The target is a DUF86 domain-containing protein from the Bacteroidota/Chlorobiota group.

Target sequence (residues cited without a prefix): MSKRDDRLLLQDMAEAVDKILRYTEGRSFDQWQGDEFLQDAVIRNFEVIGEACRHLSHALTREHPDIDWGGIRDFRNLLVHEYFGVDATIVWEILSTDLPKLRTRLHELVGR

Starting antibody Fv (heavy chain H: and light chain L:, each numbered sequentially): VH: QVQLVQSGAEVKKPGSSVKVSCKASGGTSSIDDISWVRQAPGQGLEWMGGIDLISGTTNYAQKFQGRVTITADESTSTAYMELSSLRSEDTAVYYCARLGLPFEKVDFWGQGTLVTVSS VL: DIVMTQSPDSLAVSLGERATINCKSSQSYSNKNLSSALLAWYQQKPGQPPKLLIYWTSRRFSGVPDRFSGSGSGTDFTLTISSLQAEDVAVYYCQQRYLGIYTFGQGTKVEIK

This is the structural model for those sequences.
């Protein structure tokens, strides 16, 4: 995988993170919990993040070992349980607290 | 590599306050998510609270609510924990740490700051 | 705040034998797989800060020997040391994040029998 391909993949991840944060901006937990369309849109963008992450080169991921690339890649699969569906509470916690930090790191990597 | 360097040991009297600093070096945004954990002599680890500058939240363990204040100064890459109304049972080593789940694989702890509250 | 309860409080194991530490949380997310993402194990030796051993319930941190493994889901988690070595004498803590609050277990002291 070329360095140019990695940059495009990182841009796709960063854009998907930006979409999630934009879609949920200004929403309360109650609004989030009751909005099935919003939840589906967020989950789709986590899928985009994970798929792009799966294609990143080993050279890039080894260069940044402080990022849990495996966790990012597989996170969507943890959100969508075949029997229990989406846990709106945990998804809200993650997108409210952890996703903004990931956004910062992805934008730093893209800007290099 | 990120390093968390804490202020030095302190001896305090009951009823006073202590403010411990935690300076990050070696990485960008190193103080944007910092926790404070204490350990009294011979005792286990207690998470006191943490500050998340990106989400704009500060969370405190119920036990410390009302006595602890956690702040950060991005310009100096320094986080602070202030504990008020000190008692002898507040004698402990106080750590700052970055606890990076679920998207980070990090294990950054300060060296610890001994605070002794003597009567 | 959740409560993390470890068992046993202390454990004496012969060199080369298996050590097993249990951890139970008072609450979990409804999706048990997500609870696993927020569960970690720490090792602490005297005079040192804690060190991360296991994160995401079962993933070893960098440099952690293969003899350390973690398992569990929901509210019940286990740390296993398959063949105890002298350098493994330490206090072990489980830790979980729940609704923005981190909680450590009370610790399990592991000693050589």
């Amino acid at each position: 995988m070329s360095k140019r391909d990695d940059r495009l993949l990182l841009q796709d991840m960063a854009e998907a993170v930006d979409k999630i944060l934009r879609y949920t901006e200004g929403r309360s937990f109650d609004q989030w919990q009751g909005d099935e369309f919003l939840q589906d849109a967020v989950i789709r963008n986590f899928e985009v993040i994970g798929e792009a992450c799966r294609h990143l080169s080993h050279a890039l991921t080894r260069e940044h070992p402080d990022i849990d690339w495996g966790g990012i890649r597989d996170f969507r699969n943890l959100l969508v349980h075949e029997y229990f569906g989406v846990d709106a509470t945990i998804v809200w916690e993650i997108l409210s607290t952890d996703l903004p930090k990931l956004r910062t790191r992805l934008h730093e990597l893209v800007g290099r | 590599q990120v390093q968390l360097v804490q202020s030095g040991a302190e001896v305090k009297k009951p009823g006073s306050s202590v403010k411990v600093s935690c300076k990050a070096s070696g990485g960008t945004s190193s103080i944007d998510d910092i926790s404070w954990v204490r350990q009294a002599p011979g005792q286990g680890l207690e998470w006191m609270g943490g500050i998340d500058l990106i989400s704009g939240t500060t969370n405190y363990a119920q036990k410390f609510q009302g006595r602890v204040t956690i702040t950060a100064d991005e310009s100096t890459s320094t986080a602070y924990m202030e504990l008020s109304s000190l008692r002898s049972e507040d004698t402990a080593v106080y750590y700052c740490a970055r606890l990076g789940l679920p998207f980070e694989k990090v294990d950054f702890w300060g060296q610890g700051t001994l605070v002794t509250v003597s009567s | 705040d959740i409560v993390m309860t470890q068992s046993p409080d202390s454990l004496a194991v012969s060199l080369g034998e298996r050590a097993t530490i249990n951890c139970k949380s008072s609450q979990s997310y409804s999706n048990k797989n997500l609870s696993s993402a927020l569960l970690a194990w720490y090792q602490q030796k005297p005079g040192q800060p804690p060190k991360l051993l296991i994160y995401w319930t079962s993933r070893r941190f960098s440099g952690v020997p293969d003899r350390f493994s973690g398992s569990g889901s929901g509210t019940d988690f286990t740390l296993t040391i398959s063949s105890l070595q002298a350098e493994d004498v330490a206090v072990y803590y489980c830790q979980q994040r729940y609704l923005g609050i981190y909680t450590f277990g009370q610790g399990t002291k592991v000693e050589i029998k």

All structures and binding outcomes here were predicted by computation, and none has been measured.

## Design 1: H:P102K

Introducing H:P102K into the starting binder, the first reference, sharply decreased its predicted affinity. H:Pro102, in CDR-H3, had packed against Ile94 and Asp98 on a target helix. The lysine variant could not be placed with confidence, but a charged side chain probably sat poorly beside Ile94, even with an aspartate nearby.

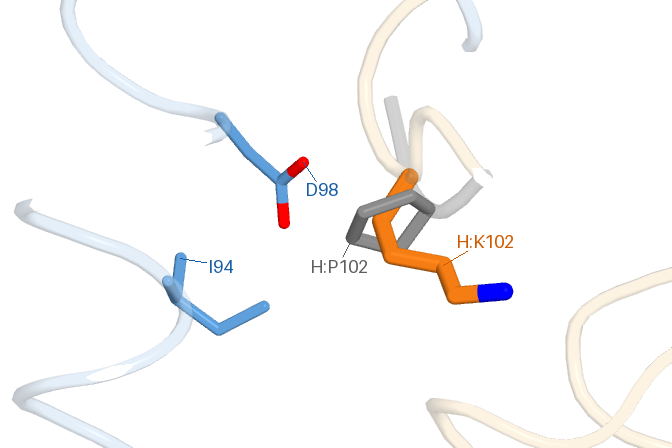
H:P102K beside Ile94 and Asp98, with the old side chain in gray, the new one in orange and target residues in blue. These views use one predicted model apiece and draw its polar contacts as dashes; the text goes by what most predictions agree on, which may be fewer bonds.

## Design 2: L:Y29F/L:L99D

L:Y29F/L:L99D yielded a binder predicted to grip the target far less firmly than the reference. In CDR-L1, L:Tyr29 had packed on Ile90 and hydrogen-bonded to Glu93, which also engaged the backbone of L:Leu99 in CDR-L3. No reliable pose emerged. Losing the hydroxyl and bringing a carboxylate near Glu93 could each have hurt.

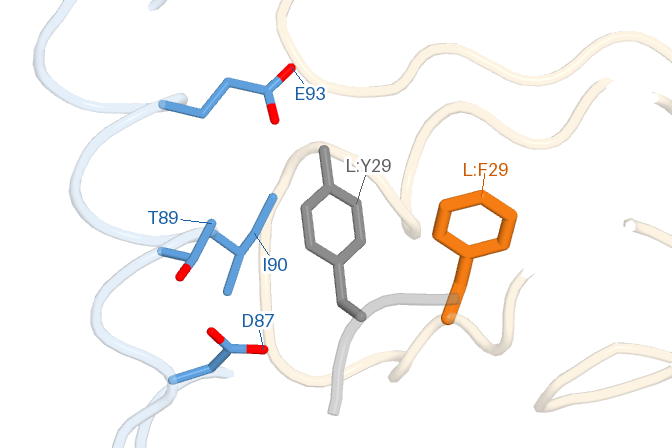
L:Y29F near Asp87, Thr89, Ile90 and Glu93, with the variant laid onto the reference pose.

## Design 3: H:R98G/L:W56H

For H:R98G/L:W56H, the computed result was a large loss of binding relative to the reference. H:Arg98 had only grazed Lys101, whereas L:Trp56 in CDR-L2 had hydrogen-bonded to Asp68 and lain against Gly71 and Leu78. The variant's placement was uncertain. Histidine offers less packing surface, and glycine may have loosened the base of CDR-H3, but these effects were not separated.

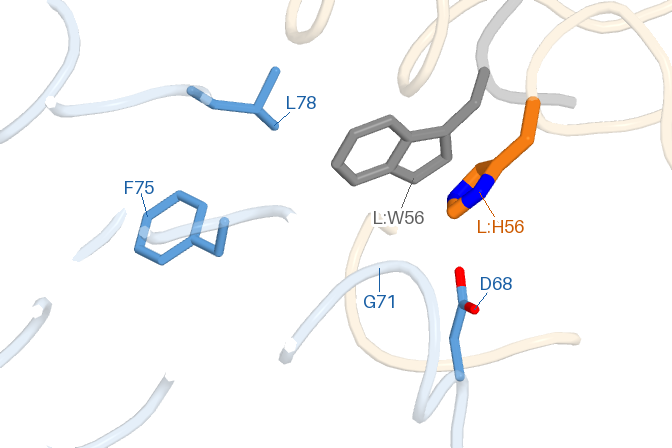
L:W56H with Asp68, Gly71, Phe75 and Leu78.

## Design 4: L:Y55F/L:G100T

Introducing L:Y55F/L:G100T greatly lowered predicted affinity. The framework residue L:Tyr55 had made only a glancing contact with Asp68, and L:Gly100 in CDR-L3 had formed a backbone hydrogen bond to Glu93. The modelling gave no dependable complex. A branched threonine may have distorted the loop, though the missing tyrosine hydroxyl could also have mattered.

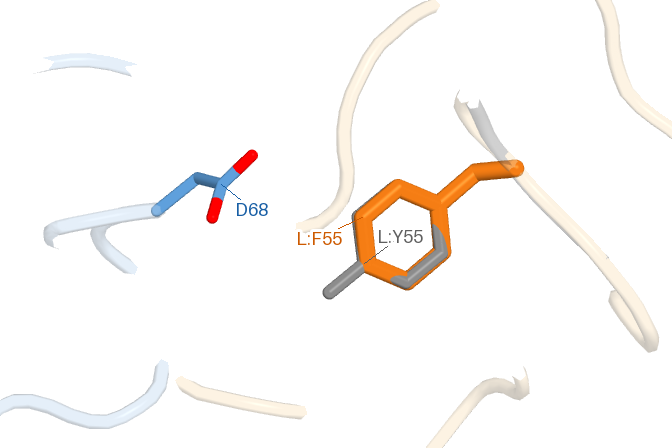
L:Y55F near Asp68, with the variant superposed on the reference pose.

## Design 5: L:L34Y

L:L34Y gave a binder expected to hold the target less firmly than the reference. L:Leu34, in CDR-L1, had packed on Leu78 and Ile90. The tyrosine appeared in a different binding pose, against Phe46, Gly71, Ile72, Phe75, Ile94 and Leu102, largely the pocket that H:Phe103 had occupied. Its polar hydroxyl may have been hard to accommodate at the original site, and the new contacts came with a less favorable arrangement overall.

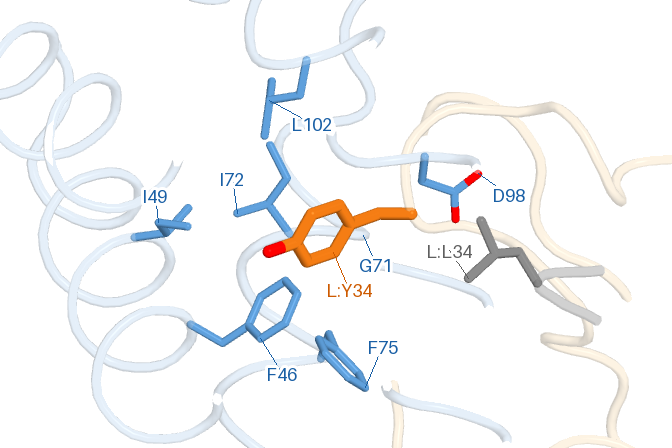
L:L34Y among Phe46, Gly71, Ile72, Phe75 and Leu102, with the old binder laid onto the new pose.

## Design 6: H:S55R

With H:S55R, predicted binding fell below that of the reference. H:Ser55 in CDR-H2 had just brushed Ser96 and Thr97. Arginine hydrogen-bonded to the Ser96 backbone and packed on Ser96 and Pro100, so the contacts alone did not explain the loss. Ordering a long side chain without a salt bridge perhaps cost more than it returned.

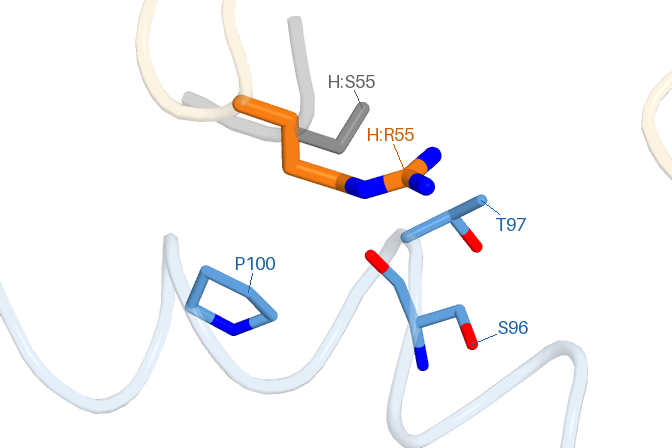
H:S55R beside Ser96, Thr97 and Pro100.

## Design 7: L:A37I

Introducing L:A37I increased predicted affinity, and this design became the reference. L:Ala37 in CDR-L1 had made no consistent contact, but isoleucine reached Phe75, Ile90 and Ile94, a hydrophobic surface spanning neighboring target helices. It probably filled space that the methyl group had left empty. Nearby, L:Asn31 gained a hydrogen bond to Glu82.

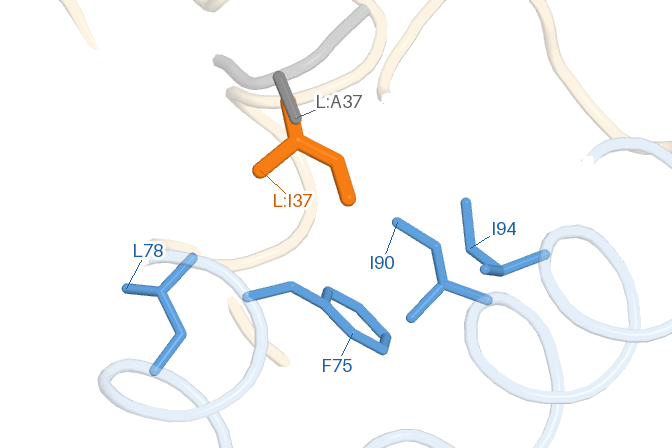
L:A37I with Phe75, Leu78, Ile90 and Ile94.

## Design 8: H:D32P/H:F103S

H:D32P/H:F103S produced a far weaker predicted grip than the reference had. H:Asp32 in CDR-H1 had no persistent contact. H:Phe103 in CDR-H3 had nestled among Gly71, Ile72, Phe75, Ile94 and Asp98, with a backbone-to-backbone hydrogen bond to Asp68. No trustworthy pose was found. Swapping that ring for a small polar group seems the likelier cause, although proline may have disturbed CDR-H1.

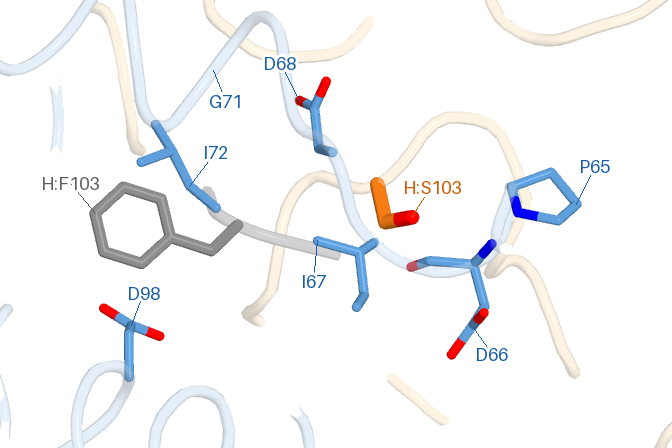
H:F103S near Asp68, Gly71, Ile72 and Asp98, with the variant placed on the reference pose.

## Design 9: H:P102M/L:L38F

For H:P102M/L:L38F, the computed result was a gain in binding, and both substitutions joined L:A37I in the reference. H:Met102 kept proline's contacts with Ile94 and Asp98, reached Phe75, and formed a backbone hydrogen bond to Asp98, plausibly through the amide hydrogen that proline lacks. Lysine had offered that hydrogen too, so an uncharged side chain probably mattered. In CDR-L1, L:Phe38 extended leucine's packing on Ile90 to include Ile94.

H:Phe103 traded Gly71 for Leu99, while L:Tyr29 lost its packing on Thr89 and L:Asn31 its backbone hydrogen bond to Asp87. Fuller coverage of the hydrophobic surface apparently outweighed these losses, though neither substitution can be credited alone.

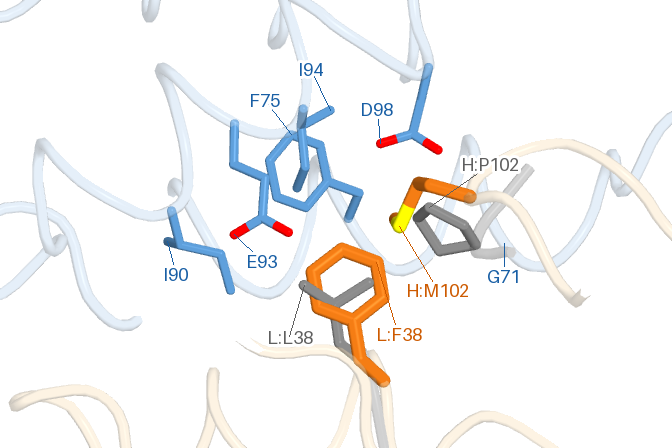
H:P102M/L:L38F with Phe75, Ile90, Glu93, Ile94 and Asp98.

## Design 10: L:L34F

Introducing L:L34F raised predicted affinity, and it was carried into the reference. Leucine had by then been touching Leu78, Asp87 and Ile90. Phenylalanine kept these and added Leu79, Glu82 and Val86, where the helix gives way to a loop. Elsewhere, L:Asn33 packed on Glu82, L:Tyr98 packed on Thr89, and L:Arg59 regained a salt bridge with Asp68. The contrast with tyrosine suggests that the site welcomed a wholly nonpolar ring, although the two were tried in different backgrounds.

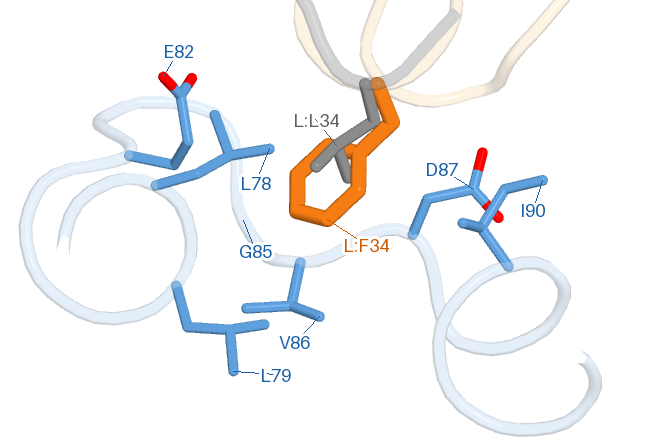
L:L34F among Leu78, Leu79, Glu82, Val86, Asp87 and Ile90.

## Design 11: L:S30E

L:S30E yielded a binder modelled to grip less firmly than the reference. L:Ser30 in CDR-L1 had hydrogen-bonded to Asp87. With glutamate, only a backbone hydrogen bond held that residue, and L:Tyr98 lost its packing on Thr89. Replacing a small hydrogen-bond donor with a negative charge beside an aspartate probably introduced repulsion.

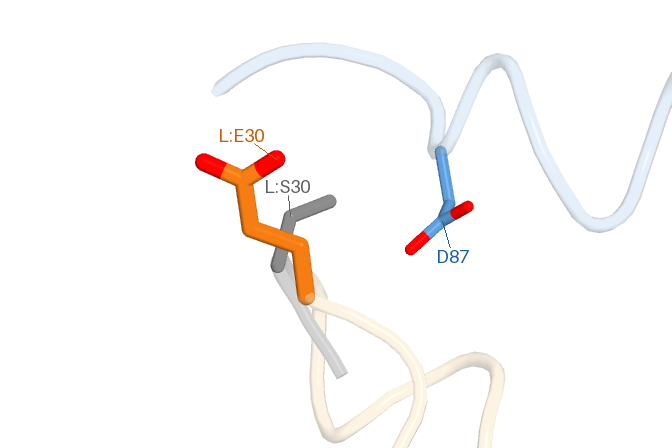
L:S30E beside Asp87.

## Design 12: L:R97Y

For L:R97Y, the prediction was a large loss of binding against the reference. L:Arg97 in CDR-L3 had formed salt bridges with Glu93 and Asp98. Tyrosine still packed on Glu93 and hydrogen-bonded to it, but could not balance either charge, which likely drove the loss. New packing by H:Leu101 on Asp98 and by H:Phe103 on Phe46 and Gly71 did not compensate. H:Val106 also let go of Asp66, and L:Phe34 of Leu79 and Val86.

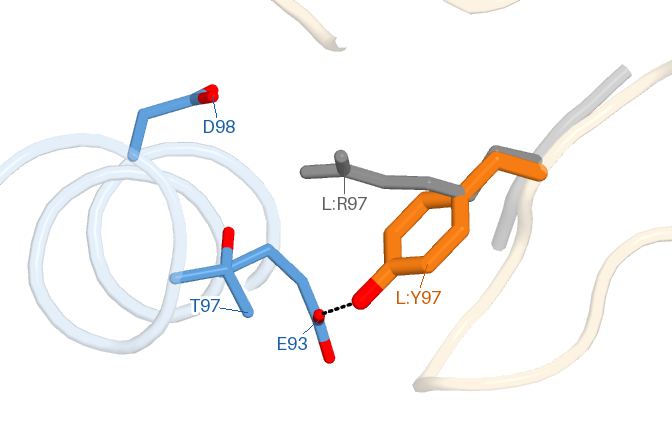
L:R97Y with Glu93, Thr97 and Asp98.

## Design 13: L:N33L/L:R59L

Introducing L:N33L/L:R59L steeply reduced predicted affinity. L:Asn33 in CDR-L1 had hydrogen-bonded to Glu82, and its replacement packed on Leu78 instead. L:Arg59 in CDR-L2 had formed salt bridges with Asp68 and Asp74, whereas leucine scarcely reached Asp74. H:Phe103 also lost Phe75, and L:Tyr98 lost Ile90. Both substitutions removed partners for target carboxylates, a likely cause of the drop, but their shares remain unknown.

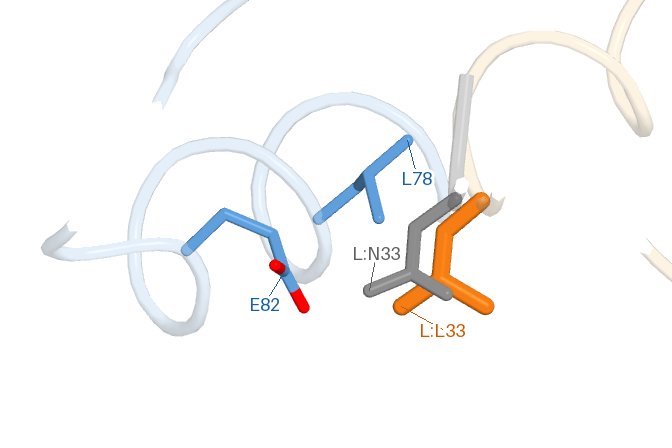
L:N33L near Leu78 and Glu82.

## Design 14: H:I31S

H:I31S gave a binder expected to hold the target much less firmly than the reference. Neither side chain at this CDR-H1 position made a lasting target contact, yet L:Arg97 lost its packing on Glu93, and L:Tyr98 came away from Thr89 and Ile90. Direct contacts did not explain the result; the isoleucine may have supported the binder's loop structure.

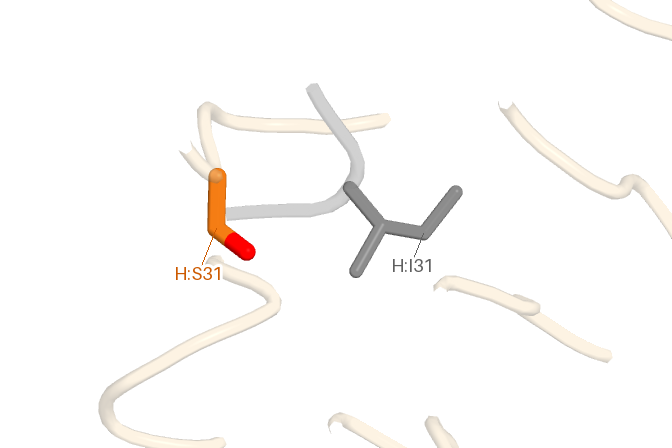
H:I31S with the old binder laid onto the new pose and no target residue close enough to draw.

## What the predictions favor

The best was design 10, which combined H:P102M with L:L34F/L:A37I/L:L38F. It had a confidently modelled interface and was predicted to bind far better than the starting antibody.

Final sequence: VH: QVQLVQSGAEVKKPGSSVKVSCKASGGTSSIDDISWVRQAPGQGLEWMGGIDLISGTTNYAQKFQGRVTITADESTSTAYMELSSLRSEDTAVYYCARLGLMFEKVDFWGQGTLVTVSS VL: DIVMTQSPDSLAVSLGERATINCKSSQSYSNKNFSSIFLAWYQQKPGQPPKLLIYWTSRRFSGVPDRFSGSGSGTDFTLTISSLQAEDVAVYYCQQRYLGIYTFGQGTKVEIK

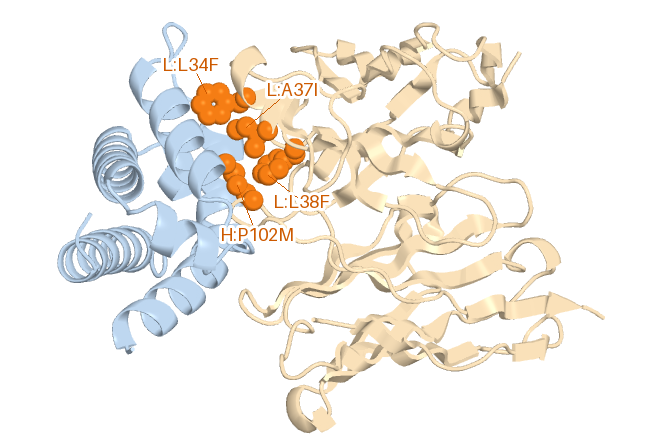
The final complex, with the target in pale blue, the binder in pale orange and the substituted side chains as orange spheres.

The predictions favor ample nonpolar side chains over the target's hydrophobic center. In the final model, H:Phe103 occupied the pocket lined by Ile72, Phe75, Ile94, Leu99 and Leu102, with H:Met102 alongside. L:Ile37 had settled against Phe75 and Leu78, L:Phe38 covered Ile90 and Ile94, L:Phe34 reached Leu79 and Val86, and L:Trp56 lay over Gly71 and Phe75.

Around that center, they favor positive charges and hydrogen-bond donors for a mostly acidic rim: L:Arg97 for Glu93 and Asp98, L:Arg59 for Asp68 and Asp74, L:Asn31 and L:Asn33 for Glu82, and L:Ser30 for Asp87. Lys101 was the exception, paired with H:Asp33 and H:Asp52. Backbone hydrogen bonds tied CDR-H3 to Asp66 and Asp68, and CDR-L3 to Glu93.

They disfavor lysine or a tyrosine hydroxyl at the hydrophobic sites tested, an acid next to Asp87, and removal of the rim's polar partners. Extra contacts did not guarantee a predicted gain, as H:S55R showed, and H:Ile31 appears worth keeping even though it made no steady contact with the target.